# Reshaping a nanobody interface, swap by swap

The starting design is a 125-residue nanobody (VHH) that sits against a mostly helical surface of its target, a 7-alpha-hydroxysteroid dehydrogenase family protein from *Ancylostoma caninum*. All structures and binding changes here are computed by a model, not measured.

Target sequence: MDWNPLFLQNSLTHVSKLSIPFQVNNAGGAFRSENGSLKMDAGMDVLEKTLQLNLYSVVEMIQLARPHLVKSKGEIINISSIAGQPVAFARTAFYAMSKAALDQFTRAAAIDLIAEGVRVNSVSPGAVVTRFGQNMGFTDELAEKMYQFYSTNRAALPAGKVGEPSDIANVIAFLADRSQSSYIVGQTIIADGGTTLVLASNATDFLGLTSKQ

Starting nanobody: DVQLVESGGGLVQPGGSLRLSCAASGRIDDEYVTGWFRQAPGKAREFVVAIFGRHITSDAVSLEGRFTISRDNAKNTVYLQINSLRPEDTAVYYCASVHILRGGFFGFEGSYEYWGQGTLVTVSS

Predicted starting complex, target first:
Amino acid sequence: MDWNPLFLQNSLTHVSKLSIPFQVNNAGGAFRSENGSLKMDAGMDVLEKTLQLNLYSVVEMIQLARPHLVKSKGEIINISSIAGQPVAFARTAFYAMSKAALDQFTRAAAIDLIAEGVRVNSVSPGAVVTRFGQNMGFTDELAEKMYQFYSTNRAALPAGKVGEPSDIANVIAFLADRSQSSYIVGQTIIADGGTTLVLASNATDFLGLTSKQ
Amino acid sequence: DVQLVESGGGLVQPGGSLRLSCAASGRIDDEYVTGWFRQAPGKAREFVVAIFGRHITSDAVSLEGRFTISRDNAKNTVYLQINSLRPEDTAVYYCASVHILRGGFFGFEGSYEYWGQGTLVTVSS
């Protein structure tokens, strides 16, 4: 149960006091087709809605904020996902497409805006205790089983625990604090407990082919 | 300074529809995020949907496409259309707004600077 929207909000409030950064939309949606699919066989309307939510809204917000951020020498932190990394997310392909596109936009915007004193960076979370699973239709029981799986399967999540919202908020606060991170421009910080570093063939116990117990 | 006033709540039957209004005295244009939150009895306030320009962010799975937000700039008003109402939609609905430079707008109630007083929606069983 994630009862700490206030903790994440407090971190964002701290960042706002240091500069005029804003957290770009990270609600991230997977829209179901008529057949309930989240895979690439979902209709093009699903792709379009996914791009609108995860990409187009972010681009327009930055365009509107630009004159203000240039005046204040502000910070932009985009919330992406490890799905945007060069790893496969077959079950949420349109979501992954939208986050990969956002990551490339982050790099382009960063080079464009640094000339005017504005920094752009992003955070790419892995598994975090949030309502994201429930927003994708997970029951509370399934979400709990997913958290238990990650806490006991280091081949899937090397850190051995699902991240907390504060793990992401702390990265956002660091990126927004120009006194500590001014030389970081156009970077995506992966915060995933090591998830994207695992190559399954290297993590597999081939001598056992099943866990020993 | 922005003041927000919700209206349109009331008692409805399951399966019915309501349109809530959030009228603003002050600016809530394209540089503002405007959102709807709700608080069921005994529950924490939760995010429903937000609008920023033509872009809409929502808790899509828990809403199942039954909630639609829109803005009428001429009337300085944001609407929440709620369809196929269910007893679990019973709550006080709040409108909130914030300038894009003050913080995030996607689901974090503490990011919003201006709040209405709420309008009660009751779905009878």

Numbering runs sequentially along each chain, without an antibody scheme. In the binder's CDR2 loop, Phe52 rests on target Glu60, Met61 and Leu64, Arg54 forms a salt bridge with Glu60, and His55 and Thr57 lie along the same helix. From CDR3, Ile100 and Leu101 cover target Leu64, Ala65, His68 and Leu69, while Phe106 and Phe108 reach other nonpolar residues. Binder Glu31 hydrogen-bonds to target His68, and framework Val61 makes a backbone hydrogen bond with target Asn135.

Each round is compared with the parent sequence, meaning the best design so far.

## Round 1: F108Y

Binder Phe108, in CDR3, lies against target Leu8 and Leu12, and this swap adds a hydroxyl to its ring. Predicted affinity is about the same, so the parent sequence stays. The tyrosine meets target Leu6, Phe7 and Gln9 instead, apparently an even trade.

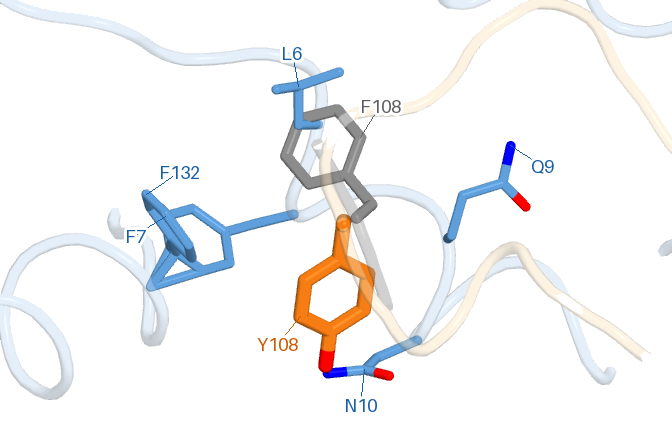
F108Y near target Leu6, Phe7 and Gln9, with the old side chain (gray) overlaid on the new pose, the new side chain in orange and target residues in blue. Throughout, dashed lines are the polar contacts of just the one model drawn; the text goes by what most predictions agree on, which may be fewer bonds.

## Round 2: R102S

Serine replaces Arg102, a CDR3 residue with no consistent target contact. The predicted effect is strongly negative, and the swap is dropped. The binder can no longer be placed reliably, a result the contacts do not explain.

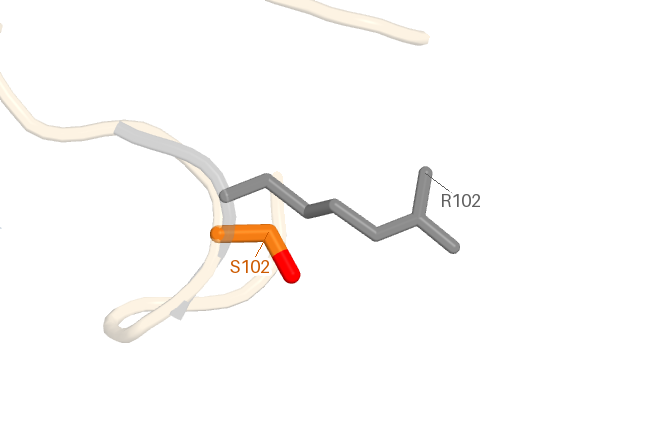
R102S overlaid on the parent's pose, with no target residue near enough to draw.

## Round 3: T57Y

In CDR2, Thr57 touches target Leu53 and is swapped for tyrosine. This is predicted to stabilize the complex, and T57Y enters the parent sequence. The binder shifts, with Tyr57 touching both Leu53 and Ser57 of the target. The ring probably covers helix surface beyond the reach of a short threonine.

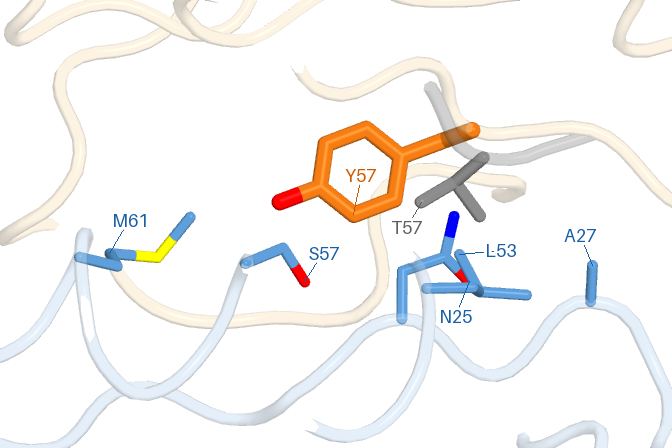
T57Y with target Leu53, Ser57 and Met61.

## Round 4: F52V, D59W and F108L

Binder Phe52 rests on target Glu60, Met61 and Leu64, Asp59 in CDR2 has no regular partner, and Phe108 now touches target Gln9. Swapping them for valine, tryptophan and leucine is expected to reduce affinity greatly, and none is kept. No dependable binding arrangement emerges. Removing the ring at 52 may uncover a hydrophobic patch, but the swaps cannot be judged separately here.

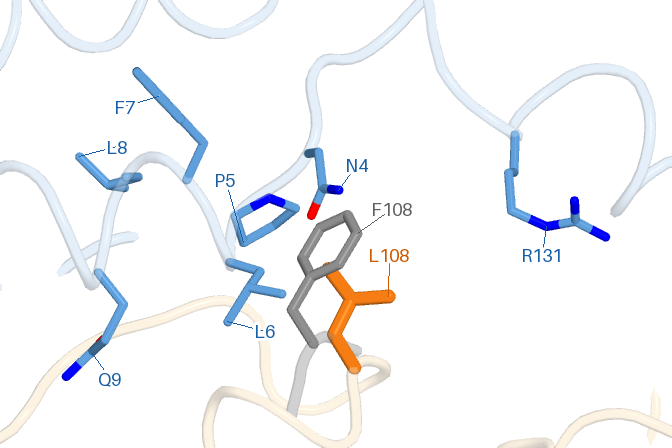
F108L beside the target stretch from Asn4 to Gln9.

## Round 5: E31Y

Glu31 in CDR1, which leans on target His68 and hydrogen-bonds to it, becomes tyrosine. Predicted affinity is lower, so glutamate remains. In a shifted pose, Tyr31 touches target Leu64 and His68 without the hydrogen bond. The added nonpolar contact seems a poor substitute for pairing a carboxylate with histidine.

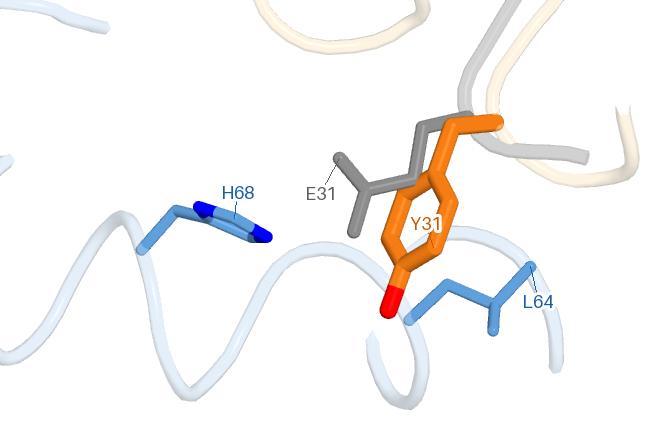
E31Y with target Leu64 and His68.

## Round 6: H55Y

Tyrosine replaces CDR2's His55, which hydrogen-bonds to target Gln52 and Glu60 and lies against Tyr56 and Ser57. The predicted effect is positive, and H55Y joins T57Y in the parent sequence.

Tyr55 fits against all four target residues and retains a hydrogen bond to Glu60. The bond to Gln52 goes, and as the pose adjusts, binder Tyr57 leaves target Ser57. Broader coverage by a larger ring that can still donate a hydrogen bond plausibly outweighs those losses.

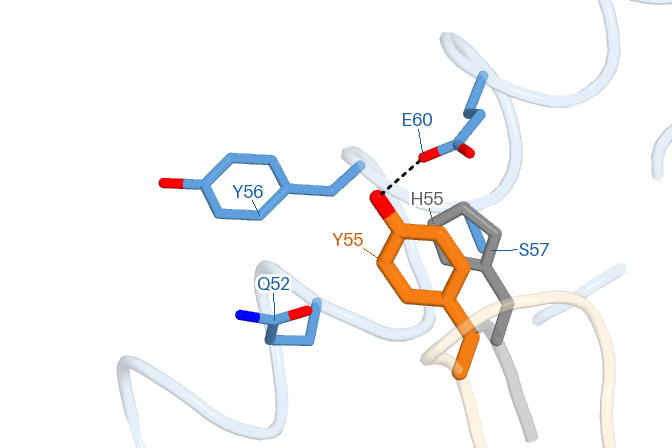
H55Y among target Gln52, Tyr56, Ser57 and Glu60.

## Round 7: G53L, D59S and F108I

Gly53 in CDR2 has no lasting target contact, binder Asp59 now touches target Asn135, and binder Phe108 meets target Leu6, Gln9 and Asn10. Together, swaps to leucine, serine and isoleucine are expected to enhance affinity, and all three are carried forward.

The binder repositions, and its new Leu53 settles against target Glu60 and Leu64. Ser59 only grazes target Asn135, as Ile108 does target Leu8. Extra hydrophobic contact from the leucine is an appealing explanation, although this round cannot assign credit to one swap.

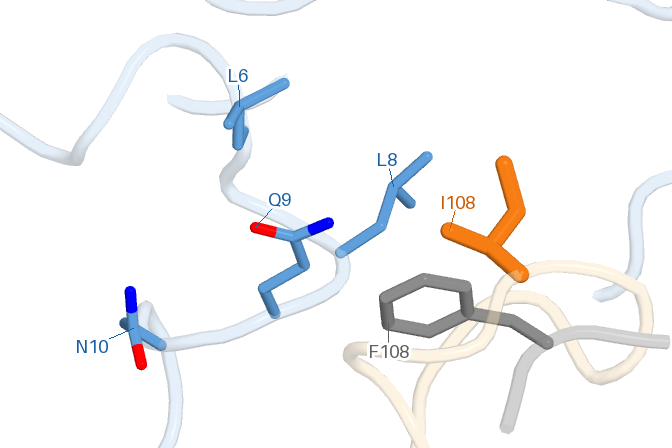
F108I with target Leu6, Leu8, Gln9 and Asn10.

## Round 8: L53G, Y55H and R102G

Two swaps restore starting residues, removing binder Leu53 from target Glu60 and Leu64, and binder Tyr55 from target Gln52, Tyr56, Ser57 and Glu60. The third turns the unpartnered Arg102 into glycine. The set is predicted to destabilize the complex and is discarded.

In the altered pose, Gly53 has no stable contact, His55 keeps the Glu60 hydrogen bond but misses Gln52, and Gly102 brushes target Ser16. Binder Phe52 gains contact with Glu60. Thinner coverage of the helix would fit rounds 6 and 7, though the arginine's removal may also matter.

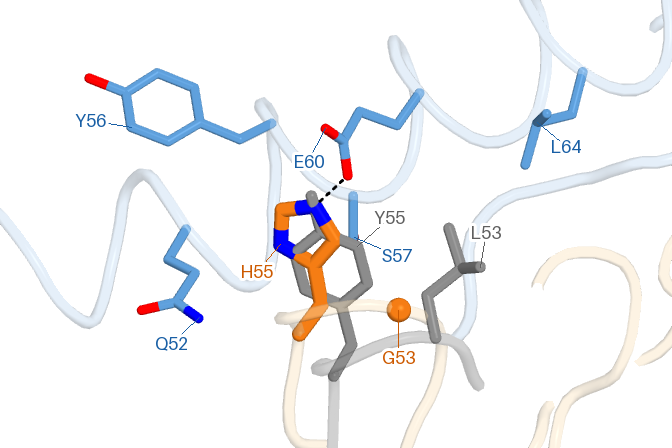
Y55H and L53G with target Gln52, Tyr56, Ser57, Glu60 and Leu64.

## Round 9: Y55R

Binder Tyr55, spanning target Gln52, Tyr56 and Ser57 and hydrogen-bonded to Glu60, becomes arginine. Predicted affinity is far lower, and tyrosine stays. The model finds no convincing placement for the variant. Arginine could in principle pair with Glu60, but this site seems to prefer a ring, which histidine and tyrosine both supply, to a flexible charged chain.

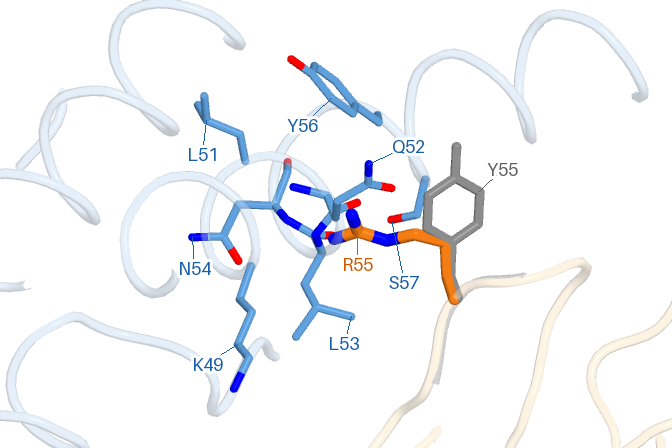
Y55R overlaid on the parent's pose, near target Gln52, Tyr56 and Ser57.

## Round 10: G103N

Asparagine takes the place of Gly103, a CDR3 residue without a regular target partner. The predicted effect is neutral, leaving the parent sequence unchanged. Asn103 skims target Val24 as the pose moves. Binder Ile100 gains a backbone hydrogen bond to target Gln23, and binder Phe105 reaches target Ile172. These additions may be offset by the loss of glycine's backbone freedom.

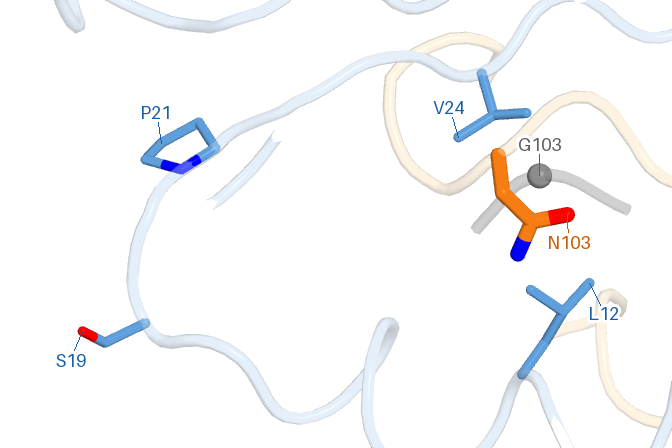
G103N with target Leu12, Ser19, Pro21 and Val24.

## Round 11: F105H

Phe105 in CDR3 lies across target loop residues Phe22, Gln23 and Val24. Swapping it for the smaller, more polar histidine is expected to leave affinity much as it is, and phenylalanine is retained. The binder shifts, and His105 makes only glancing contact with target Asn26. This suggests that the ring's contacts with the loop are modest contributors, or are made up for by the movement.

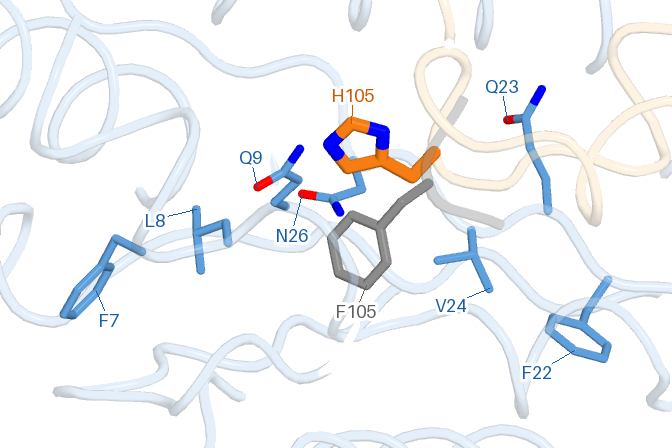
F105H near target Phe22, Gln23, Val24 and Asn26.

## Round 12: F106I

The neighbouring Phe106, which touches target Met61, becomes isoleucine. Predicted affinity is essentially unchanged, and the swap is not adopted. Ile106 just reaches target Asn25, while a shift lets binder Tyr57 hydrogen-bond to target Ser57. That bond may compensate for the lost Met61 contact.

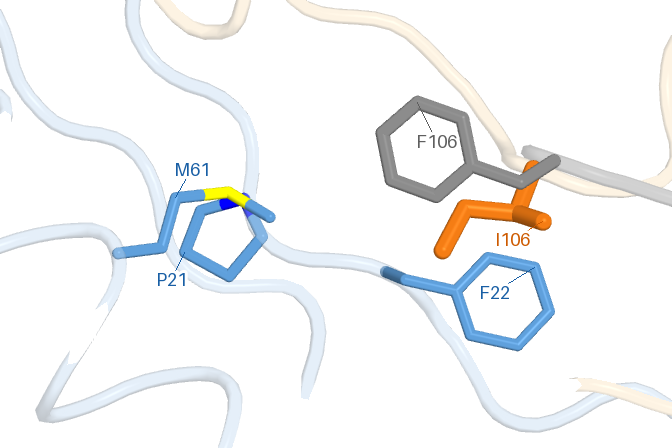
F106I with target Pro21, Phe22 and Met61.

## Round 13: F52L

Leucine replaces CDR2's Phe52, which now covers target Met61 and Leu64. The swap is expected to reduce affinity, so the parent sequence keeps its ring. After the pose adjusts, Leu52 holds Met61 but loses Leu64. Hydrophobic character alone appears insufficient: the side chain probably needs enough breadth to bridge residues a helical turn apart.

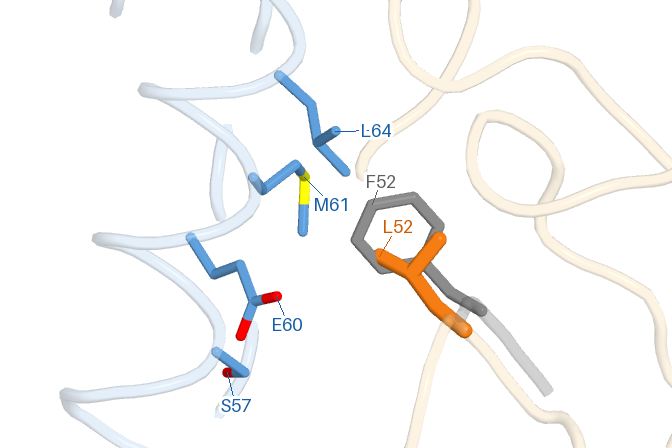
F52L with target Ser57, Glu60, Met61 and Leu64.

## Round 14: G104M

Gly104 in CDR3 makes no persistent target contact and is swapped for methionine. This is predicted neither to stabilize nor to destabilize the complex appreciably, so glycine stays.

In a shifted pose, Met104 rests on target Met61 and forms backbone-to-backbone hydrogen bonds with target Val24 and Asn26. Binder Tyr57 and Ile100 gain hydrogen bonds to target Ser57 and Gln23, respectively, and binder Phe106 meets target Ala27. Why this richer interface brings no predicted benefit is unclear from the contacts.

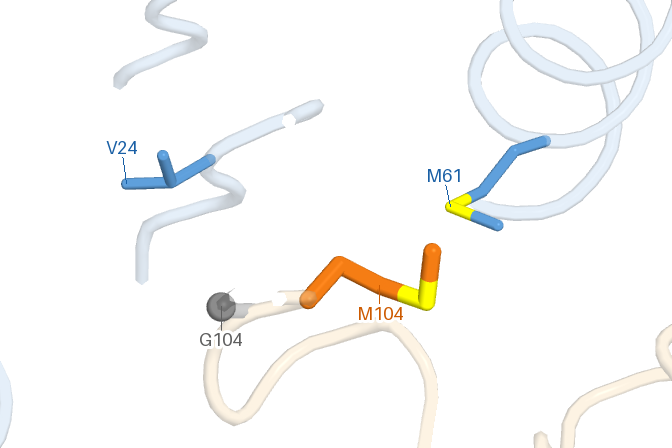
G104M with target Val24 and Met61, the old binder overlaid on the new pose.

## Round 15: R102L, F106Y and G110L

All three swaps fall in CDR3, where Arg102 lacks a steady partner, Phe106 touches target Met61 and Gly110 grazes target Gln9. Their combined predicted effect is neutral, and none is carried forward. Despite a change in pose, Leu102 remains unpartnered, Tyr106 still meets Met61 and Leu110 only brushes Gln9. Arginine at 102 therefore seems replaceable in this setting, so round 2 does not show a general need for its charge.

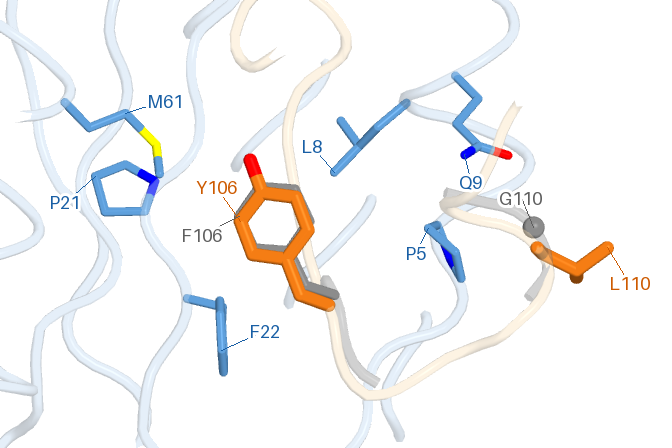
G110L and F106Y near target Leu8, Gln9, Phe22 and Met61.

## Round 16: F106M

Binder Phe106, resting on target Met61, becomes a flexible methionine. Predicted affinity holds roughly level, and the parent sequence stands. The binder moves so that Met106 lies against target Val24 and Ile108 against target Pro5. Position 106 appears to accept several largely hydrophobic shapes, perhaps because the loop has alternative partners nearby.

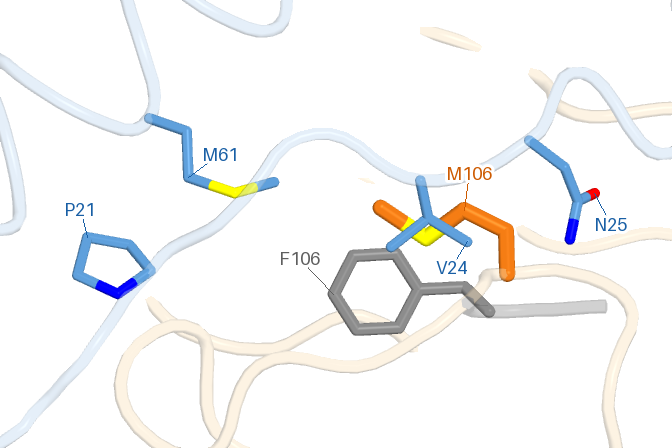
F106M with target Pro21, Val24, Asn25 and Met61.

## Round 17: F52D

Aspartate replaces binder Phe52 over target Met61 and Leu64. The swap is predicted to destabilize the complex severely and is rejected. No reliable pose is found, so new contacts cannot be read. A likely reason is that a short, charged side chain leaves the hydrophobic patch uncovered while bringing negative charge close to target Glu60.

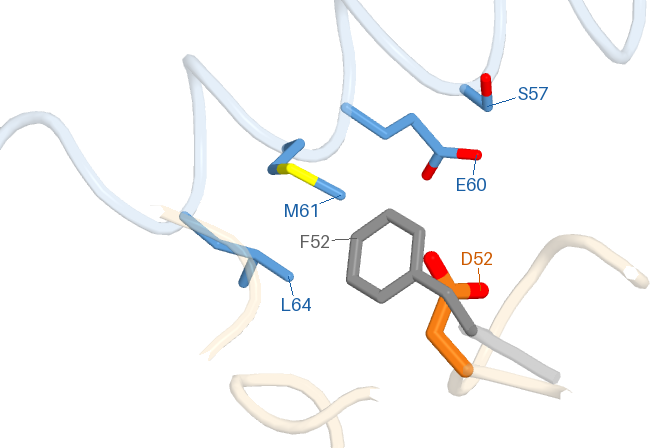
F52D overlaid on the parent's pose, with target Ser57, Glu60, Met61 and Leu64.

## The resulting design

The best design is the parent sequence from round 7, carrying G53L, H55Y, T57Y, D59S and F108I. Its predicted affinity is far higher than the starting design's, and its interface is modelled with confidence.

Final nanobody: DVQLVESGGGLVQPGGSLRLSCAASGRIDDEYVTGWFRQAPGKAREFVVAIFLRYIYSSAVSLEGRFTISRDNAKNTVYLQINSLRPEDTAVYYCASVHILRGGFFGIEGSYEYWGQGTLVTVSS

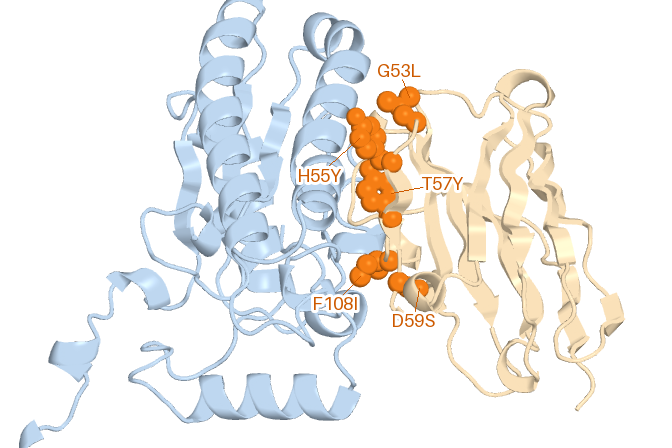
The whole final complex, with the target pale blue, the binder pale orange and side chains that differ from the start as orange spheres.

## What this target wants from a binder

The predictions favor a CDR2 that covers the target helix from Gln52 to Leu64 with broad side chains. Binder position 52 does best with phenylalanine across target Met61 and Leu64, and position 55 with tyrosine, which combines a flat surface with a hydrogen bond to target Glu60. Between them, binder Leu53 adds nonpolar contact, though it is never tested alone, and Arg54 keeps its salt bridge. Tyrosine is also favored over threonine at 57, although it is not among the final design's main contacts.

Farther along, binder Glu31 supplies a hydrogen-bond partner for target His68, while Ile100 and Leu101, never swapped, give hydrophobic cover from target Met61 to Leu69. Binder positions 103 to 106 and 108 tolerate the single swaps tried, but extra contacts there bring no predicted gain.

The predictions argue against a smaller or acidic residue at 52, arginine at 55 and trading the hydrogen bond at 31 for aromatic bulk. They also disfavor serine at 102, even though the arginine it replaces has no consistent contact with the target.